# An antibody Fv against ribosomal protein eS17

The site on small ribosomal subunit protein eS17 from Nitrososphaeria posed a mixed chemical problem. A loop carrying adjacent acidic and basic side chains lay among helices with both polar and greasy surfaces, so a binder had to cover exposed carbon while accommodating charge. Every structure and binding outcome here was computed, and none was measured.

Target: MDRVKKMANELLERYPDKFTSDFNENKETIKNFAIVRSKELRNKIAGYITKNVNRNLAQQNASLSYSEENTESREETAE

Starting Fv: VH: EVQLLESGGGLVQPGGSLRLSCAASGFTFSNHNMGWVRQAPGKGLEWVSSILYINGRTYYADSVKGRFTISRDNSKNTLYLQMNSLRAEDTAVYYCAKFGPYSSSSAMDYWGQGTLVTVSS VL: DIQMTQSPSSLSASVGDRVTITCRASQYIYGFLNWYQQKPGKAPKLLIYSASSLASGVPSRFSGSGSGTDFTLTISSLQPEDFATYYCQQSDLFPYTFGQGTKVEIK

Computed backbone of the complex, before any changes:
């Protein structure tokens, strides 16, 4: 099992409120937990988290934008 | 300049419902976690609810779970709090808050002026 | 749930005094501790985030320190505009919780 993927998913699951769409913010966040001391590993985990967040946001926004374009009055909500 | 403007407060009987709105401007609303904090008259601050932008998940204080629902509409830059089965102890000023400047802090760097909810028989 | 205990509940001080307010968490919260200032009839204002980082526009006389369970807000030289109620807030885990507040009064 990919250690980077496993650690990233565990962090996202336990601390979803601590991560964003910005790589540098996510890198500093992981540093604050002090459970990842390797700079290389920290950067890889931050990159995975950032890519995951941005992919999900782009996917969500594309779906909602398409729906709005076709129906115009529909309310956009986060779940 | 970040602005948060709450509305929808008022007087309601126990068991009633209200929906609070918070109109946001001056930042990219869809890229920020948002929350509600309340303050009973003469009392301290109590976190009520948060909604995360990265996954849309919602979180609630135990005192409001099952009765309150937080939601957001990114196309309208608006945060909502649906409050059902209201009780006298829900009487408070309700503040809309933006999380920032960094997510890792989960601090509330901008607050609205608040809207008063009074639950009285 | 993480309980936050502030000390003192209130204090009286003169302009120019050094003021220290403490906040203790019921469990380890790393550095996820924020401080707010609230004046009567106004919304809270963020002063310190992540234990020791100054929020934008906050004067340098405010400082925060601590990690783990014990945290301190210090005002190095109290000014007339600093008379307010101060709250700490943990942001480590949901539910986020506030201390009960510390009222700083004149004299």
């Amino acid at each position: 099992m990919d250690r980077v993927k496993k650690m990233a998913n565990e962090l996202l699951e336990r601390y979803p409120d601590k991560f964003t769409s910005d790589f540098n913010e996510n890198k500093e966040t992981i540093k604050n937990f002090a459970i990842v001391r390797s700079k290389e590993l920290r950067n890889k985990i931050a990159g995975y988290i950032t890519k995951n967040v941005n992919r999900n946001l782009a996917q969500q926004n594309a779906s909602l934008s398409y729906s709005e374009e076709n129906t115009e009055s529909r309310e956009e909500t986060a779940e | 300049e970040v602005q948060l403007l709450e509305s929808g407060g008022g007087l309601v009987q126990p068991g009633g419902s209200l929906r609070l709105s918070c109109a946001a401007s001056g930042f990219t609303f869809s890229n920020h976690n948002m929350g509600w904090v309340r303050q009973a008259p003469g009392k301290g601050l109590e976190w009520v609810s948060s909604i995360l932008y990265i996954n849309g998940r919602t979180y609630y204080a135990d005192s409001v779970k099952g009765r309150f629902t937080i939601s957001r509409d990114n196309s309208k830059n608006t945060l909502y709090l649906q409050m059902n089965s209201l009780r006298a102890e829900d009487t408070a000023v309700y503040y809309c808050a933006k999380f920032g400047p960094y997510s890792s802090s989960s601090a509330m760097d901008y607050w609205g002026q608040g809207t008063l909810v009074t639950v009285s028989s | 749930d993480i309980q936050m205990t502030q000390s003192p509940s209130s204090l009286s001080a003169s302009v120019g005094d050094r003021v220290t307010i403490t906040c203790r968490a019921s469990q380890y919260i790393y550095g996820f501790l924020n401080w707010y200032q609230q004046k009567p009839g106004k919304a809270p204002k963020l002063l310190i985030y992540s234990a020791s980082s100054l929020a934008s526009g906050v004067p340098s006389r405010f400082s925060g320190s601590g990690s783990g369970t014990d945290f301190t807000l210090t005002i190095s030289s109290l000014q007339p505009e600093d008379f307010a109620t101060y709250y700490c807030q943990q942001s480590d885990l949901f539910p986020y919780t506030f201390g009960q507040g510390t009222k700083v009064e004149i004299k």

H: and L: mark heavy- and light-chain residues, numbered sequentially along each chain, and unprefixed residues belong to the target. The starting design was the first lead.

## CDR-H2 and neighbouring loops

The first variant combined H:N33K and H:T58S. H:N33 had grazed D17, while H:T58 had no steady contact. The pair was predicted to underperform the current lead. The lysine lay against D17 and hydrogen-bonded to its backbone, and the serine made no lasting contact. Burying a charge without a salt bridge may have been costly, though neither swap was tested alone.

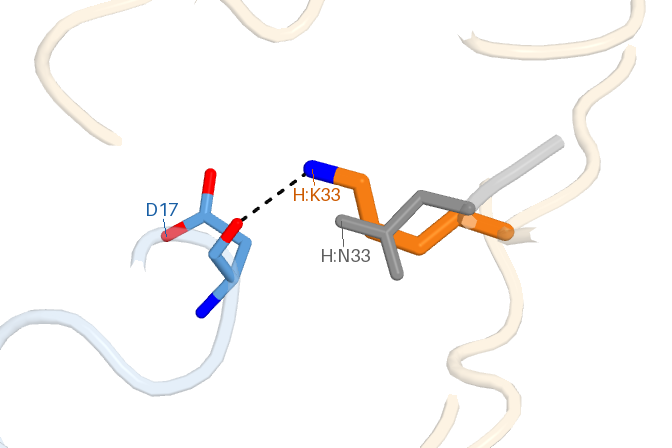
H:N33K is shown near D17, with the old side chain gray, the new one orange and target residues blue. In every panel, a dashed line is a polar contact in that particular model; the text follows the consensus of the predictions, so the two can differ.

H:Y53S replaced a tyrosine that rested on T20 and L57 and hydrogen-bonded to the S21 backbone. After this swap, predicted affinity was lower. Those contacts gave way to a backbone hydrogen bond to Q60, probably poor compensation for a ring covering hydrophobic surface.

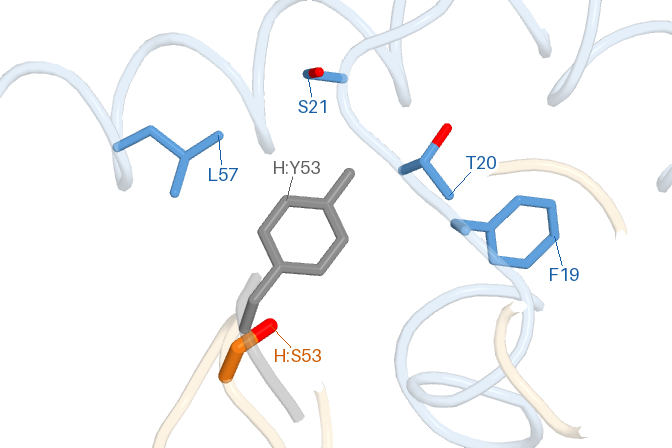
H:Y53S is shown with F19, T20, S21 and L57.

H:N55I came with L:F94W. The asparagine had brushed P16 and E79, and the phenylalanine had leaned on D17. Once both swaps were made, the modelled interaction was undermined. The isoleucine only skimmed Q60, and the tryptophan stayed on D17. K18 gained a hydrogen bond from H:S106 but lost one to the L:D92 backbone. The larger ring may have disturbed CDR-L3.

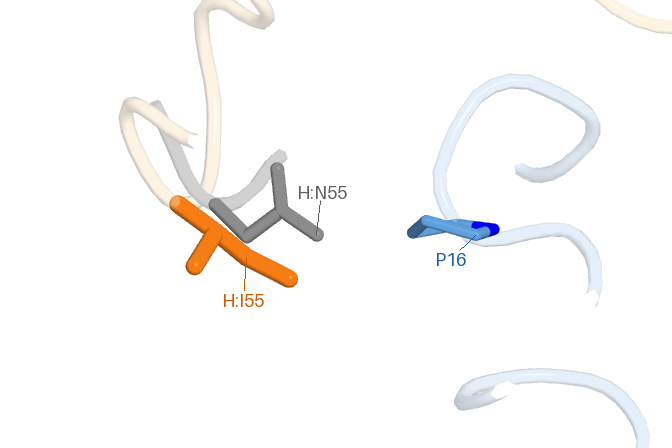
H:N55I is shown beside P16.

H:G56R and H:S104H changed a glycine that scarcely reached A78 and E79 and a serine that sat against T29. Their predicted effect on binding was neutral. The arginine lay along Q60 and hydrogen-bonded to it, while the histidine had no stable contact, so a gain and a loss may have cancelled.

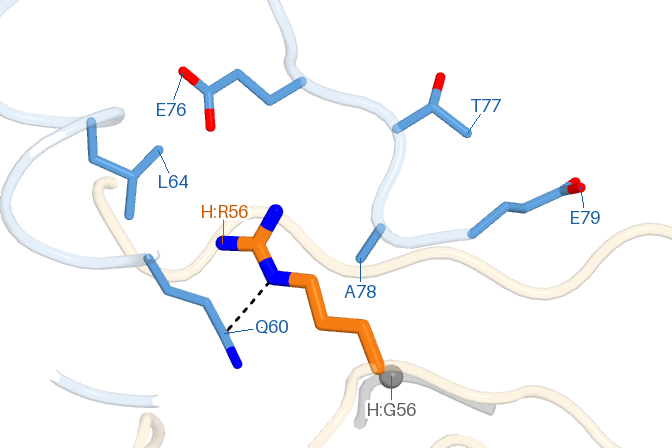
H:G56R is shown with Q60, L64, A78 and E79.

## CDR-H3 and the surroundings of D17

H:S103P replaced a serine in loose contact with D17, K18, T20 and E25. In prediction, this variant looked like a better binder than the current lead. The proline settled on T20 and H:S106 gained a hydrogen bond to K18, although the contact of H:Y102 with E25 and the L:D92 backbone bond to K18 disappeared. Proline restricts backbone motion and may have held the loop in a useful shape. The swap was carried forward.

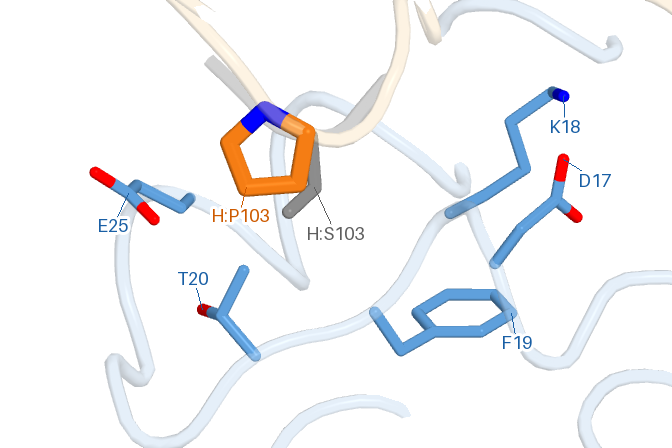
H:S103P is shown with D17, K18, T20 and E25.

L:Y96W exchanged a tyrosine that hydrogen-bonded to D17. The resulting binder was predicted to fall far short of the current lead. The tryptophan hardly met D17, and both the H:Y53 bond to S21 and the H:S104 contact with T29 were lost. These heavy-chain effects suggested that the bulky indole had disturbed the wider fit.

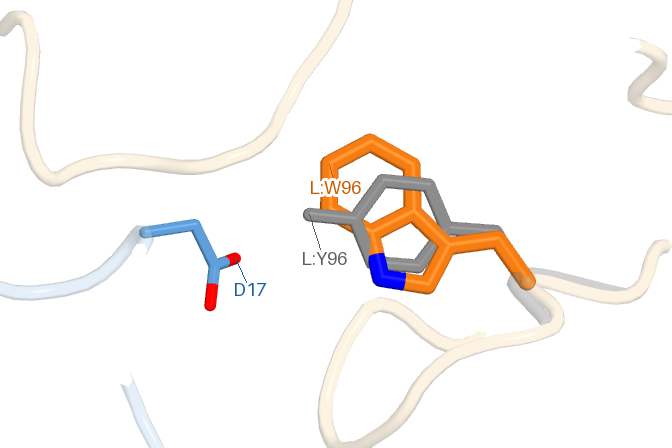
L:Y96W is shown near D17, with the old binder laid onto the new pose.

H:L52A and H:S104R altered the leucine covering P16 and D17 and the serine against T29. After these swaps, computed affinity was far lower. No reliable bound structure emerged, so contacts could not explain the result. Removing central hydrophobic bulk and introducing a long cation were both plausible causes.

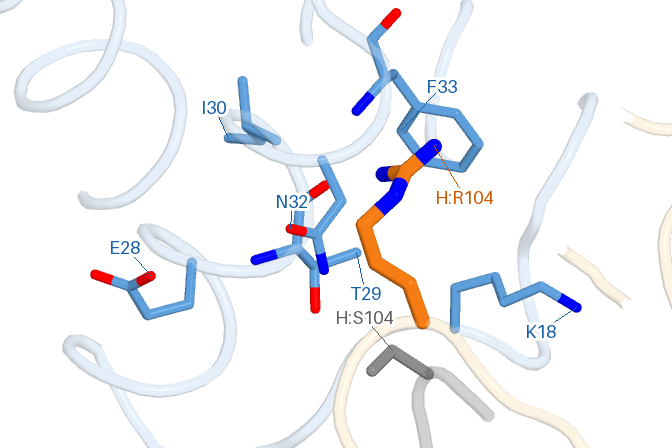
H:S104R is shown near E28, T29, N32 and F33, with the variant laid onto the earlier design's pose.

H:F99G removed a ring with no steady target contact, while H:P103S reverted the proline on T20. Once both were made, the predicted interaction weakened. The glycine stayed clear of the target, and the serine resumed its loose contacts. L:D92 regained its backbone bond to K18 but lost a bond to Y15, and H:S106 lost its bond to K18. This fitted the earlier benefit of proline, though glycine may also have loosened the loop's base.

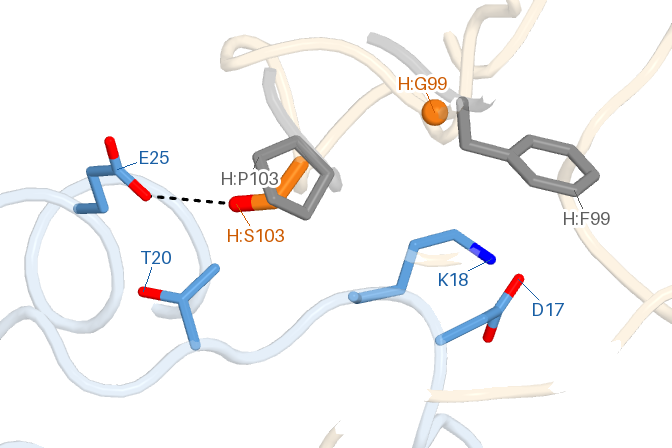
H:P103S and H:F99G are shown with D17, K18, T20 and E25.

H:I54V and H:S104Q changed the residues resting on V53 and T29, respectively. The combination was computed to be unfavorable. The valine touched T20 and V53, while the glutamine kept T29 and reached N32, forming a hydrogen bond there. These added contacts did not explain the decline.

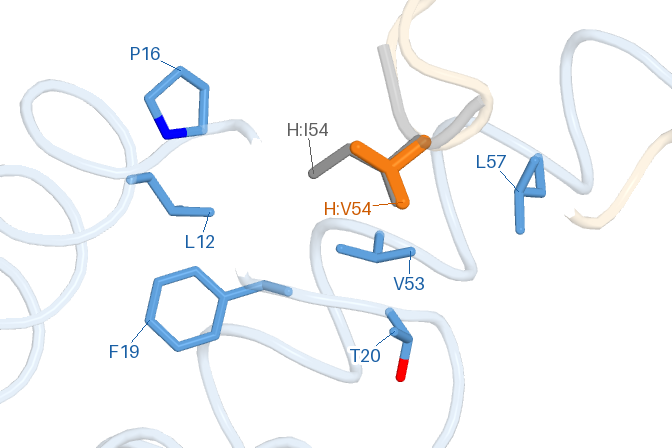
H:I54V is shown with P16, T20, V53 and L57.

## CDR-L1 beside F33

L:F32M replaced a ring lying against K18 and F33. The modelled variant looked neither better nor worse than the current lead, which stayed in place. Methionine kept F33 but let go of K18, suggesting that a flexible hydrophobe could serve here.

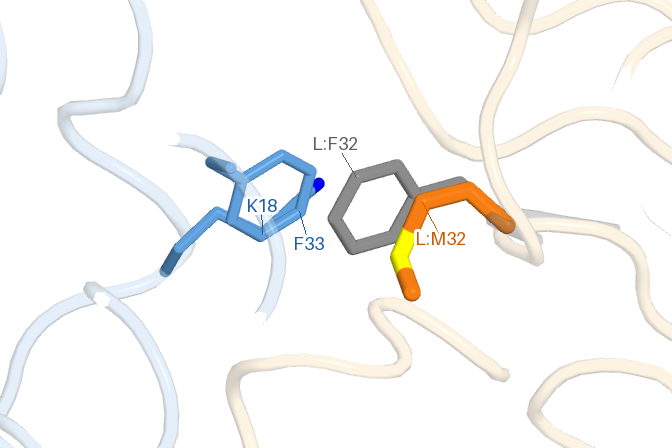
L:F32M is shown with K18 and F33.

L:F32W enlarged that same ring on K18 and F33. This binder was predicted to perform like the current lead and was not kept. Tryptophan retained both partners. H:Y59 reached P16, H:Y102 reached E25 and H:S105 bonded to the D17 backbone, but H:P103 left T20, H:S104 left T29 and H:S106 lost its bond to D17. The gains and losses apparently balanced.

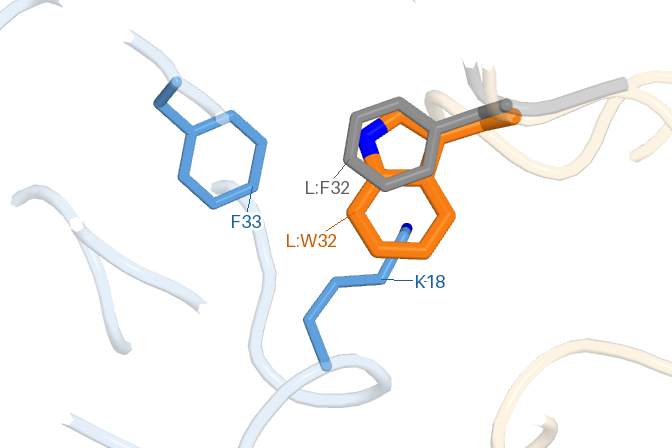
L:F32W is shown with K18 and F33.

H:N55F, at an asparagine grazing P16 and Q60, accompanied L:F32K, at the ring on K18 and F33. After the two swaps, expected affinity was far lower. The complex could not be modelled with confidence. Lysine beside K18 may have introduced repulsion, or the new phenylalanine may have crowded CDR-H2.

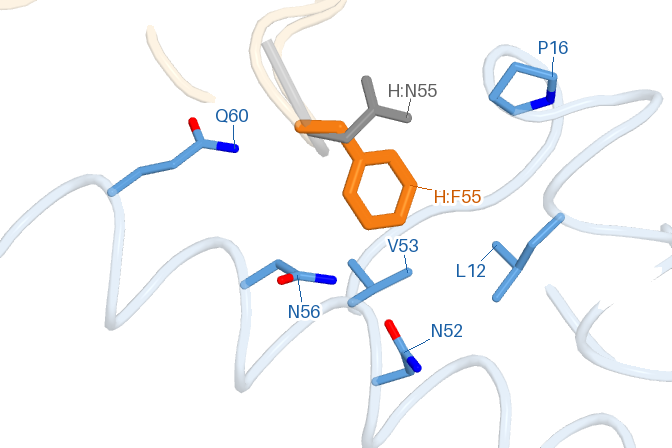
H:N55F is shown with P16, V53, N56 and Q60.

## Around K18 and the flanking helices

H:S105K changed a serine without steady contacts, and L:Y96F removed the hydroxyl bonded to D17. Once both were made, the predicted interaction was strengthened. The lysine lay against K18 and T20, presumably through its methylene chain, while the phenylalanine only brushed D17. H:Y59 met P16, H:Y102 returned to E25 and L:D92 recovered its backbone bond to K18. The H:Y53 bond to S21 and the contacts of H:P103 with T20 and H:S104 with T29 were lost.

Neither swap could be credited alone, and both were carried forward. The hydroxyl was dispensable in this setting, which pointed to size as the likelier problem with L:Y96W.

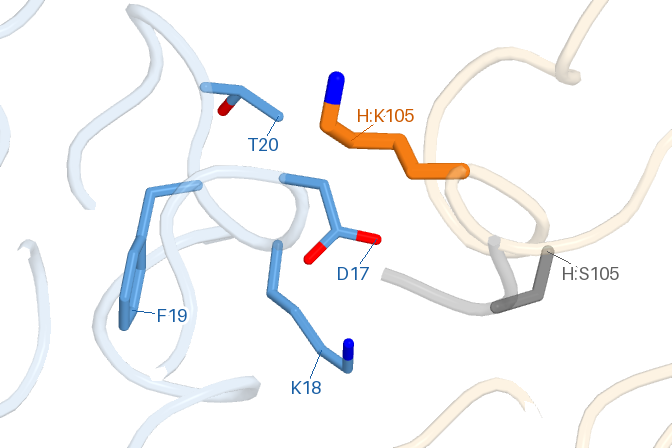
H:S105K is shown with D17, K18, F19 and T20, with the old binder laid onto the new pose.

H:N55L replaced the asparagine, now lightly touching N56 and Q60, and L:Y30V replaced a tyrosine on F33. Together they were computed to be favorable. The leucine rested on N56 and bonded to Q60 through its backbone, the valine fitted against N32 and F33, and H:S106 settled on K18. Moderate aliphatic side chains may have suited both edges. The differing partner swaps prevented a clean ranking of leucine against isoleucine or phenylalanine at H:55. This variant became the current lead.

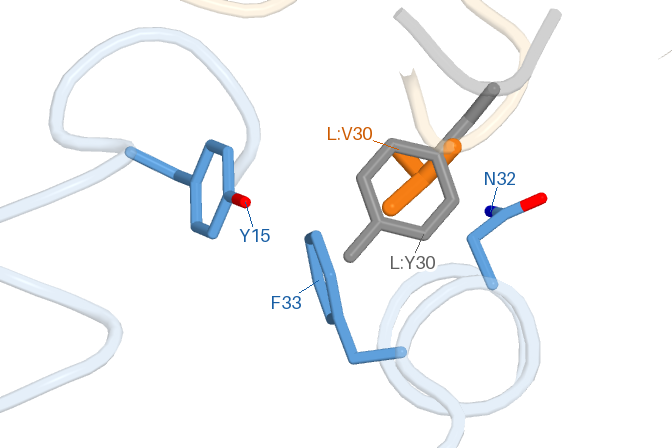
L:Y30V is shown with Y15, N32 and F33.

H:Y59I and H:Y102K replaced tyrosines lying on P16 and E25, respectively. In prediction, the variant looked like a worse binder than the current lead. The lysine stayed against E25 and formed salt bridges with it and D22, but the isoleucine lost P16, which H:R57 now touched. The H:L55 bond to Q60 and the H:S106 contact with K18 also vanished. Exposed salt bridges compete with water and may not have repaid these losses.

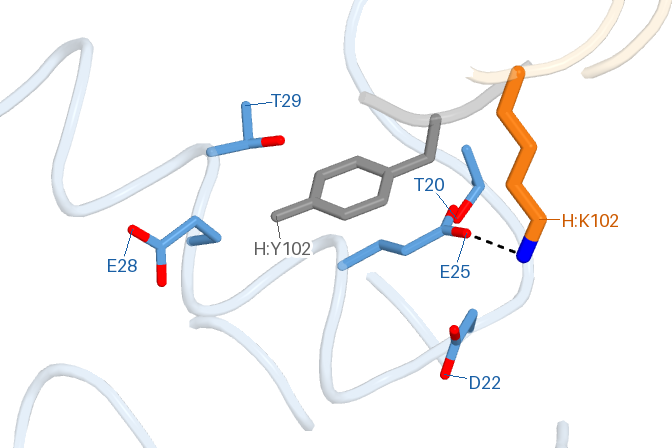
H:Y102K is shown with T20, D22, E25, E28 and T29.

## The assembled interface

The best design carried H:N55L, H:S103P, H:S105K, L:Y30V and L:Y96F. Its interface was modelled confidently, and it was predicted to bind far better than the start.

Final Fv: VH: EVQLLESGGGLVQPGGSLRLSCAASGFTFSNHNMGWVRQAPGKGLEWVSSILYILGRTYYADSVKGRFTISRDNSKNTLYLQMNSLRAEDTAVYYCAKFGPYPSKSAMDYWGQGTLVTVSS VL: DIQMTQSPSSLSASVGDRVTITCRASQYIVGFLNWYQQKPGKAPKLLIYSASSLASGVPSRFSGSGSGTDFTLTISSLQPEDFATYYCQQSDLFPFTFGQGTKVEIK

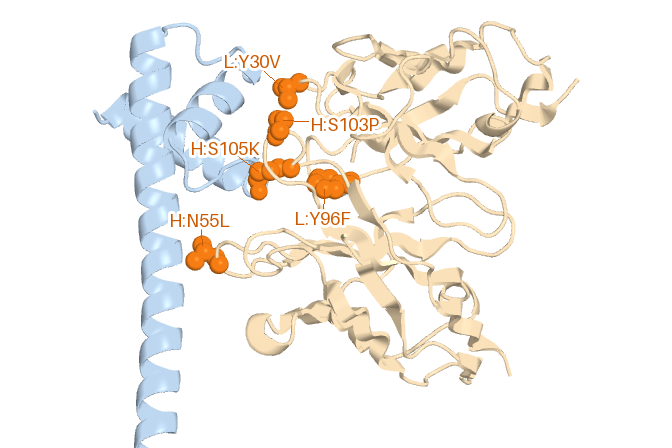
The whole final complex is shown with the target pale blue, the binder pale orange and side chains that differ from the start as orange spheres.

The predictions favored hydrophobic coverage from CDR-H2, with H:L52 and H:Y59 on P16, a large ring at H:53 on L57, H:I54 on V53 and L57, and H:L55 on N56. In CDR-H3 they favored proline at H:103, in a loop that placed H:Y102 on E25 and H:K105 and H:S106 against K18.

On the light chain, the F33 patch suited L:V30 and accepted phenylalanine, methionine or tryptophan at L:32. CDR-L3 held K18 through the L:S91 and L:D92 backbones, with L:L93 on R14 and Y15, L:F94 on D17, and a single ring at L:96.

The clearest swaps to avoid were serine at H:53 and tryptophan at L:96. Paired swaps also cautioned against shrinking H:L52 or putting lysine at L:32. Overall, the predictions favored close packing around the target's charged loop, and extra hydrogen bonds or salt bridges did not guarantee a gain.